The target is rabbit cystatin-C, with the sequence: ARTRQSPRLLGGLEDVDAQEKDVQRALGFAESEYNKGSNDRYHSRALQVVRARRQIVSGVKYYLDVLIGRTTCTKTQTNLANCPFHDQPDLQRKMLCSFEIYSVPWLNKISLLKSDCQNA

The starting antibody Fv, numbered sequentially along each chain, was: VH: QVELVQSGAEVKKPGESLKISCKGSGYSSSEVVFGWVRQAPGKGLEWMGEIILPYDITEYSPSFQGQVTISADKSISTAYLQWSSLKASDTAMYYCARGPSDQIRFHYWGQGTLVTVSS VL: DIALTQPASVSGSPGQSITISCTGTSSDIGTGGSVSWYQQHPGKAPKLMIYEVSKRPSGVSNRFSGSKSGNTASLTISGLQAEDEADYYCSSFDNNLKSLVFGGGTKLTVL

In silico complex, binder last:
């Protein structure tokens, strides 16, 4: 639905469908950065996107609240997109993460501004 | 300390095969990693690769991919490092190390196996 | 190229604090939380002193501490003792190589 606050529309934060292509690209980037920084041998991927928001600025900011789950594949394996999640209690790990991603598509730039994760 | 016992020192000639072993005992979890680390005489440590048990997932350093084979026999808690054809440059101390299957660290180390390859 | 650079040697007197550096790149130390430090006395196997940048395993003295800033990790030994004389190696996972890497090692001498 359309709002009538013109300045707010340009800088306003809006909830969006996680399935939109640009949101999915931002999610993929957030997953990649999460895995690069973790001390985990196993690859993790999104179990669920809890909330996705977008803000149009001099580029696009994405605010993604994501439930991240540990998979059975190691970070060095190929074809990681469909790895099953660990289901053994001792190896199961879920993290609730808030990612802030800034994209400037016409400059082909994307960066992770903030990442805050806690055990879920 | 005595939790990882490696096979004894080896003196070999170039071209010979070799399989060295690392037997773990006293372990509290079946989900472990056995890593292999090389130390050439007077040199530093080099990670060669590892095997993640019980799933038999092997990982190799790019420098050692295709140069060695890492394997394990879960029934006797033993990991192996194997060459099909040794070179003089394989002369080194070889350590096995063990850690948890899910975290990148090695808490326990074997005593090392000295492999000498000379004609 | 060597992924992790350490000074070849450092020295200190008993009771002093010393710091050993380990410099890598954004693909390893800069982004990773997997920095570990190992102590190796002559003729002995390595011993884990620090993992996950700053955590100490059970049985390791609190005189050993770890930190990182940017692409550089640091091991600090306070209250230096003669038995701390050893070689020290850092390690980190490298996201480009998809491999664990070690630093070249630092010989600590206690004067």
């Amino acid at each position: 639905a359309r709002t009538r606050q013109s300045p707010r529309l340009l800088g306003g934060l809006e909830d969006v469908d996680a399935q939109e292509k640009d949101v999915q690209r931002a999610l993929g980037f957030a997953e990649s950065e999460y895995n690069k920084g973790s001390n985990d041998r196993y690859h993790s991927r999104a179990l669920q996107v809890v909330r996705a928001r977008r803000q149009i600025v001099s580029g696009v900011k994405y605010y993604l609240d994501v439930l991240i789950g540990r998979t059975t594949c190691t970070k060095t394996q190929t074809n990681l997109a469909n790895c099953p999640f660990h289901d053994q209690p001792d190896l199961q790990r879920k993290m609730l993460c808030s990612f802030e991603i800034y994209s400037v598509p016409w400059l082909n730039k994307i960066s992770l501004l903030k990442s805050d994760c806690q055990n879920a | 300390q005595v939790e990882l016992v490696q096979s004894g020192a080896e003196v070999k000639k170039p071209g010979e095969s070799l399989k060295i072993s690392c037997k773990g005992s006293g372990y509290s979890s079946s989900e472990v990693v056995f890593g292999w680390v090389r130390q050439a005489p007077g040199k530093g440590l080099e990670w060669m690769g590892e095997i993640i048990l019980p799933y038999d997932i092997t990982e190799y350093s790019p420098s050692f991919q295709g140069q060695v084979t890492i394997s394990a026999d879960k029934s006797i808690s033993t990991a192996y490092l194997q060459w099909s054809s040794l070179k003089a440059s394989d002369t080194a101390m070889y350590y096995c190390a063990r850690g948890p299957s899910d975290q990148i660290r090695f808490h326990y180390w074997g005593q090392g196996t000295l492999v000498t390859v000379s004609s | 190229d060597i992924a992790l650079t350490q000074p070849a040697s450092v020295s200190g007197s008993p009771g002093q604090s010393i710091t050993i550096s380990c410099t890598g790149t954004s693909s390893d130390i800069g982004t990773g939380g997997s920095v570990s430090w190992y102590q190796q006395h002559p003729g002995k196997a390595p011993k884990l002193m620090i993992y996950e940048v700053s955590k100490r395993p059970s049985g390791v003295s609190n005189r050993f501490s770890g930190s990182k800033s940017g692409n550089t990790a640091s091991l600090t030994i306070s209250g230096l003792q003669a038995e701390d004389e050893a070689d020290y190696y850092c390690s980190s996972f490298d996201n480009n190589l998809k491999s664990l890497v070690f630093g070249g090692g630092t010989k600590l001498t206690v004067l």

All structures and outcomes described here were predicted by computer, and none was confirmed by experiment.

The first mutant was H:Tyr55Glu + L:Thr31Ser (H: and L: mark the heavy and light chains; target residues have no prefix). In CDR-H2, H:Tyr55 had rested against Leu91, while L:Thr31 in CDR-L1 had only grazed Lys36 and Gly37. The pair was predicted to boost binding and became the baseline. The glutamate hydrogen-bonded to Tyr42, and the serine settled against Lys36 and formed a main-chain hydrogen bond with Gly37. Either swap could have supplied the gain.

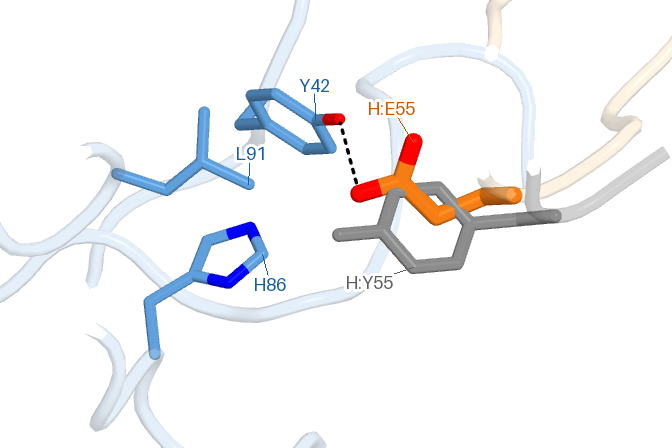
H:Tyr55Glu is shown near Tyr42, His86 and Leu91, with the old side chain gray, the new one orange and target residues blue. Dashes in these pictures mark polar contacts in a single prediction; the text counts only contacts that most of the models share.

H:Ile104Tyr replaced a CDR-H3 residue that lay along Asn39, Asp40 and Arg41 and shared a backbone hydrogen bond with Asn39. The modelled interaction was about as strong as before, and the baseline stood. Tyrosine kept only the Arg41 contact, but new backbone hydrogen bonds from H:Ser101 and L:Ser34 may have compensated.

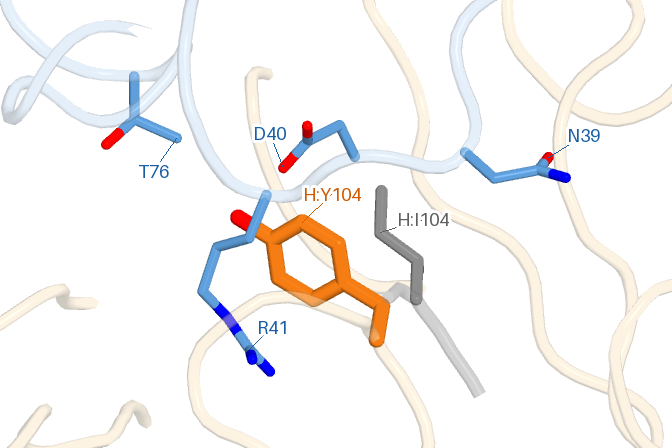
H:Ile104Tyr is shown with Asn39, Asp40 and Arg41.

In H:Ile57His + L:Phe93Gln, the CDR-H2 isoleucine had touched Thr74, and the CDR-L3 phenylalanine had leaned on Lys75 and Thr76. The combination was computed to be neutral and was not kept. Histidine reached both Thr74 and Gln77, whereas glutamine made little contact, so a gain and a loss may have cancelled.

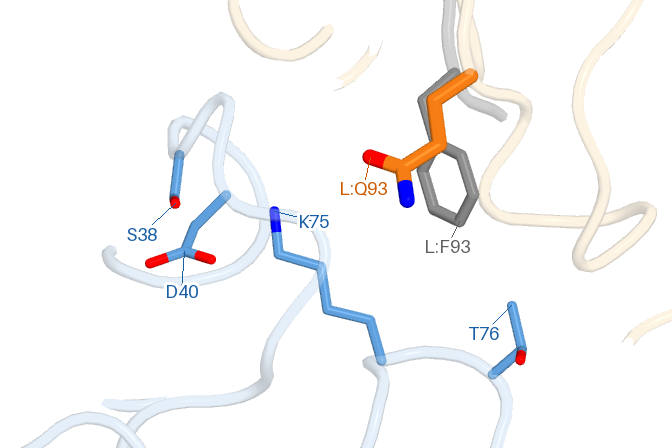
L:Phe93Gln appears beside Ser38, Asp40, Lys75 and Thr76.

H:Arg105Asn + L:Gly32Trp altered two fringe positions: the CDR-H3 arginine had brushed Asn39 and Arg41, and the CDR-L1 glycine Lys36 and Gly37. The predicted loss was large, and the mutant was discarded. No reliable bound arrangement emerged. A bulky indole in place of glycine might have disrupted the loop, but the two effects could not be separated.

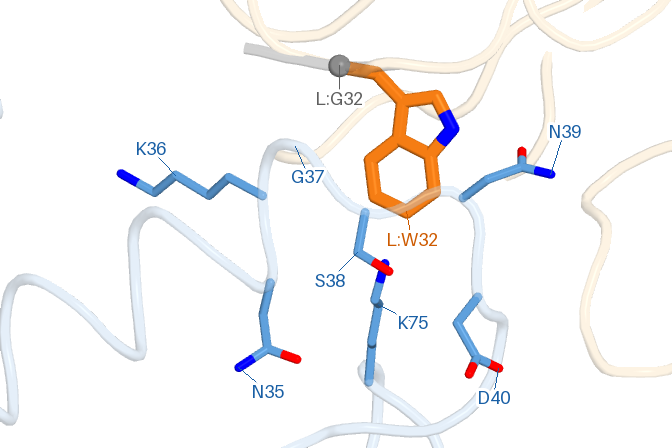
L:Gly32Trp is drawn with the Asn35 to Asp40 stretch and Lys75.

H:Ile57Lys changed only the isoleucine that touched Thr74. The modelled interaction got stronger, making this the new baseline. Lysine hydrogen-bonded to Gln77 and the backbone of Thr72. Its long, flexible side chain probably delivered an amine to polar groups with which isoleucine could not bond.

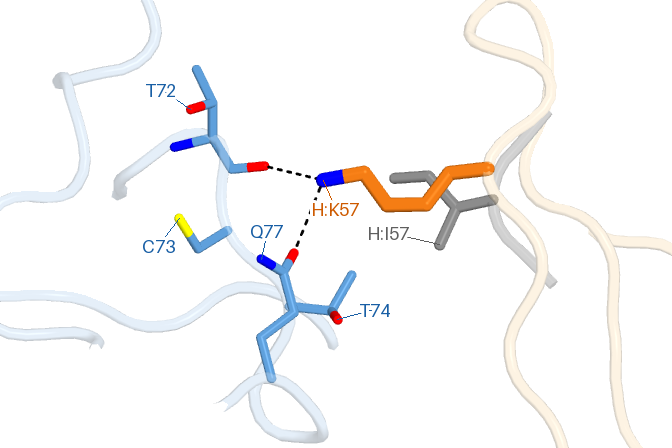
H:Ile57Lys is shown among Thr72, Cys73, Thr74 and Gln77.

Next came L:Asn95His in CDR-L3, where asparagine had lain against Lys36 and hydrogen-bonded to its backbone. The swap was predicted to be harmless but offered no advantage, so it was left out. Histidine reproduced both interactions, apparently serving as an equivalent donor.

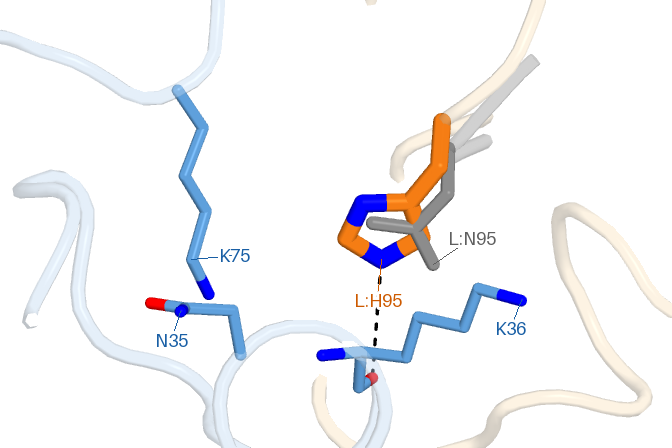
L:Asn95His appears with Asn35, Lys36 and Lys75.

H:Arg105Gln removed the charge from the residue skirting Asn39 and Arg41. It was computed to be slightly unfavorable, and arginine stayed. Glutamine gained a hydrogen bond to Asn39, while L:Lys98 shifted its bond from the backbone of Lys75 to that of Gln77. These contacts did not explain the decline.

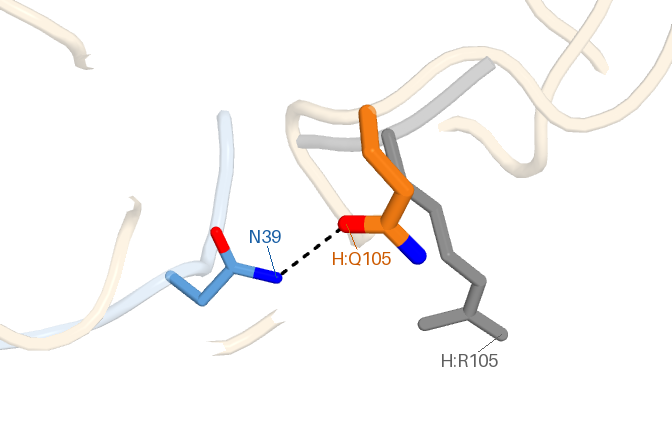
H:Arg105Gln is drawn next to Asn39.

H:Ser101Phe enlarged a CDR-H3 residue that had scarcely reached Arg41, Tyr42 and Leu91. A slight predicted gain carried it into the baseline. The ring nestled against Tyr42 and Leu91, and H:Pro54 also met Leu91. Covering this nonpolar patch probably helped, although hydrogen bonds lost by L:Asn95 and L:Lys98 may have limited the benefit.

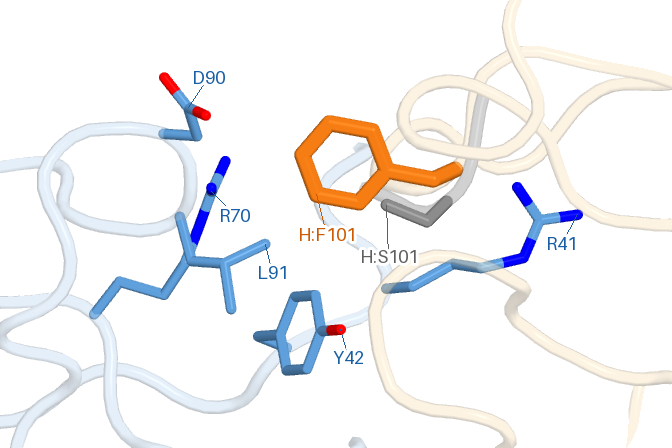
H:Ser101Phe is shown with Arg41, Tyr42, Arg70, Asp90 and Leu91.

In the same loop, H:Gln103Ser shortened a residue that hydrogen-bonded to Asn39 through its side chain and to Arg41 through its backbone. Predicted binding hardly moved, and glutamine was retained. Serine preserved only the backbone bond, suggesting that the link to Asn39 was dispensable or was offset by new contacts from H:Phe101.

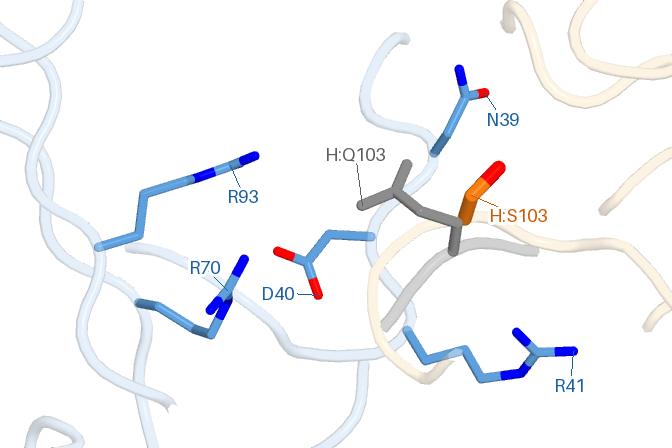
H:Gln103Ser appears near Asn39, Asp40 and Arg41.

L:Gly33Asn added a side chain where CDR-L1 had passed lightly over Lys36, Gly37 and Asn39. The modelled interaction got slightly weaker, so the swap was dropped. Asparagine did hydrogen-bond to the Gly37 backbone, but perhaps that did not repay the loss of glycine's conformational freedom.

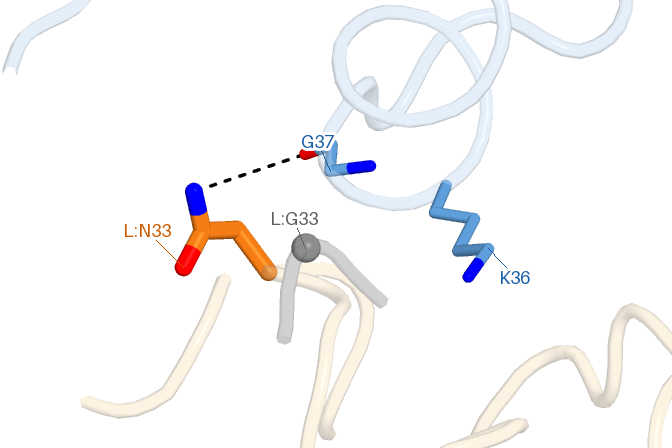
L:Gly33Asn is drawn beside Lys36 and Gly37.

H:Glu59Leu replaced a CDR-H2 glutamate that hydrogen-bonded to Thr74 and Thr76. It was computed to make little difference and was not adopted. Leucine lost those bonds but stayed against Thr74, and L:Asn95 regained its bond to Lys36. Hydrogen bonds that compete with water often contribute little, which may have applied here.

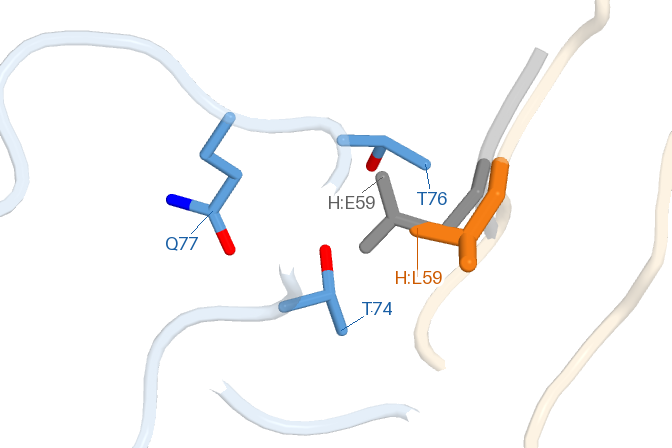
H:Glu59Leu is shown with Thr74, Thr76 and Gln77.

H:Glu55Tyr + L:Asn95His paired a reversion with a swap tried earlier. The glutamate had bonded to Tyr42 and touched Leu91, and the asparagine had rested on Lys36. This mutant was predicted to diminish binding and was set aside. Tyrosine contacted only Leu91, H:Lys57 lost its bond to Thr72, and histidine bonded to the Lys36 backbone. Because L:Asn95His alone had been neutral on an earlier baseline, losing the glutamate was the likelier cause.

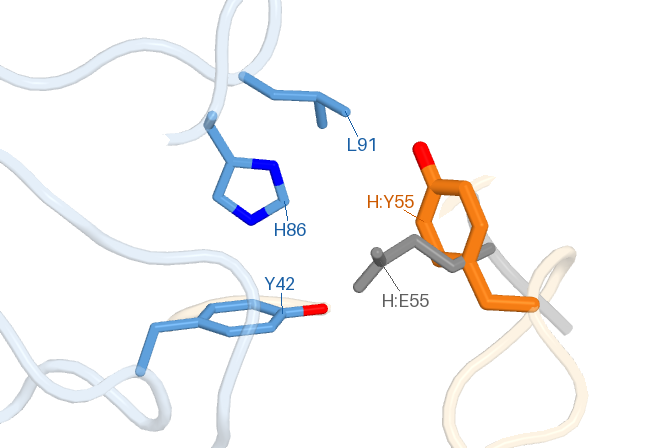
H:Glu55Tyr appears with Tyr42, His86 and Leu91.

H:Glu50Met + H:Asp102Tyr exchanged two acidic residues. H:Glu50 in CDR-H2 had formed a salt bridge with Arg41. H:Asp102 in CDR-H3 had formed another with Arg70, besides touching Tyr42 and pairing with the Arg41 backbone. The mutant was predicted to be very harmful and was rejected. The antibody could no longer be placed with confidence, plausibly because both arginines had lost their countercharges, although neither swap was tested alone.

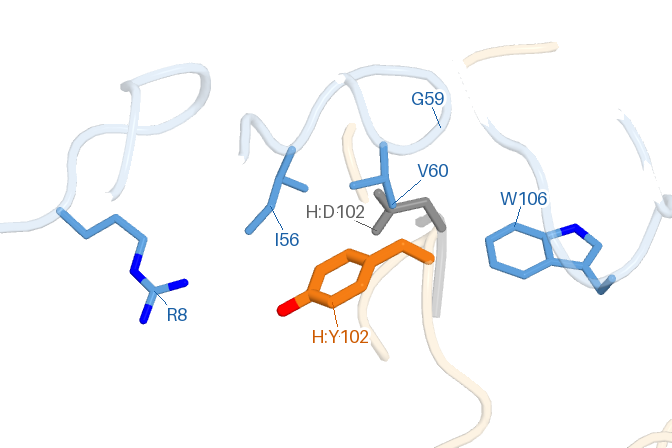
H:Asp102Tyr is shown with the old binder overlaid on the new pose, near target residues Arg8, Ile56, Val60 and Trp106.

H:Phe101Tyr added a hydroxyl to the ring lying on Tyr42 and Leu91. Computed binding was essentially unchanged, and phenylalanine remained. Tyrosine kept those contacts and hydrogen-bonded to Arg70 and the Asp90 backbone. The ring seemed to supply the benefit, with the new bonds perhaps only repaying the cost of stripping water from the hydroxyl.

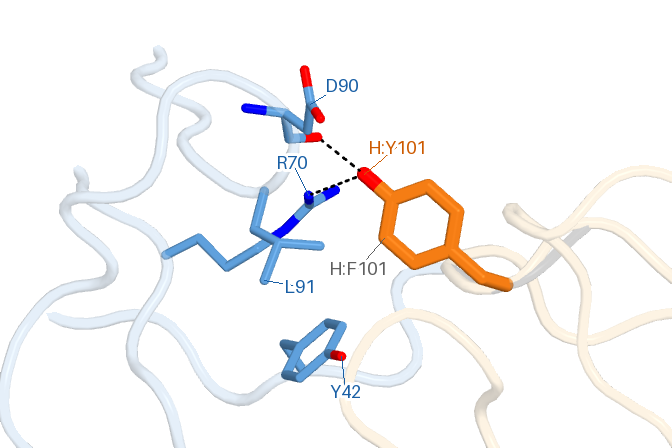
H:Phe101Tyr is drawn among Tyr42, Arg70, Asp90 and Leu91.

L:Gly32Ser + L:Gly33Asn replaced adjacent glycines that had both grazed Lys36, the second also skimming Gly37 and Asn39. The pair was computed to be unfavorable, leaving the baseline intact. Serine made little contact, while asparagine pressed against Gly37 and bonded to its backbone. The loss was clearer than with L:Gly33Asn alone, consistent with a loop that prefers glycine at both positions.

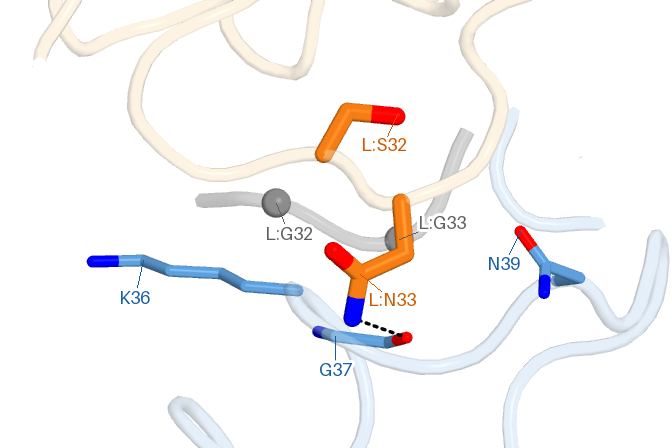
L:Gly32Ser + L:Gly33Asn is shown beside Lys36, Gly37 and Asn39.

H:Glu55Ile + H:Asp102Tyr changed the glutamate that engaged Tyr42 and Leu91 and the aspartate that engaged Arg41, Tyr42 and Arg70. The modelled interaction got far weaker, and neither swap was kept. The complex was too uncertain for new contacts to be assigned. Both mutants containing H:Asp102Tyr had fared very poorly, implicating the Arg70 salt bridge, but each had also removed another acid.

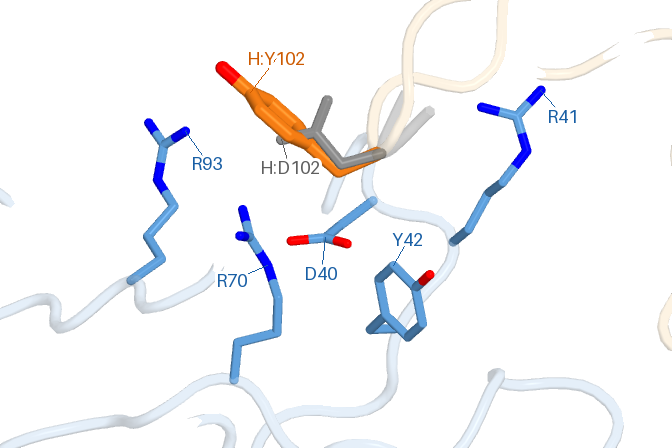
H:Asp102Tyr appears with Asp40, Arg41, Tyr42, Arg70 and Arg93.

The best design overall carried H:Tyr55Glu + H:Ile57Lys + H:Ser101Phe + L:Thr31Ser. It showed a large predicted gain over the start, with an interface modelled at moderate confidence. Its sequence was: VH: QVELVQSGAEVKKPGESLKISCKGSGYSSSEVVFGWVRQAPGKGLEWMGEIILPEDKTEYSPSFQGQVTISADKSISTAYLQWSSLKASDTAMYYCARGPFDQIRFHYWGQGTLVTVSS VL: DIALTQPASVSGSPGQSITISCTGTSSDIGSGGSVSWYQQHPGKAPKLMIYEVSKRPSGVSNRFSGSKSGNTASLTISGLQAEDEADYYCSSFDNNLKSLVFGGGTKLTVL

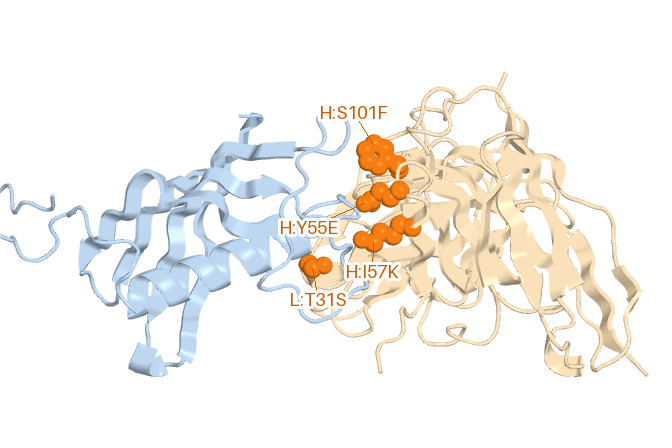
The final complex is shown with the target pale blue, the binder pale orange and the side chains that differ from the start as orange spheres.

Against this target, the predictions favored acidic side chains at H:50 and H:102, facing Arg41 and Arg70, with the CDR-H3 backbone bonded to Asn39 and Arg41. Beside that core, they favored an aromatic ring at H:101 over Tyr42 and Leu91, lysine at H:57 reaching Thr72 and Gln77, and probably glutamate at H:55 to accept a hydrogen bond from Tyr42. Near Lys36 and Gly37, small residues appeared to suit CDR-L1: glycines at L:32 and L:33, and serine at L:31, whose own contribution was never isolated. Arginine was slightly preferred to glutamine at H:105, whereas H:59, H:103, H:104 and L:95 tolerated the alternatives tried.

The predictions argued against replacing the central acids with hydrophobic or aromatic residues and against adding side chains to those CDR-L1 glycines. They also gave little support to counting on extra hydrogen bonds alone, since several mutants gained them without any predicted improvement in binding.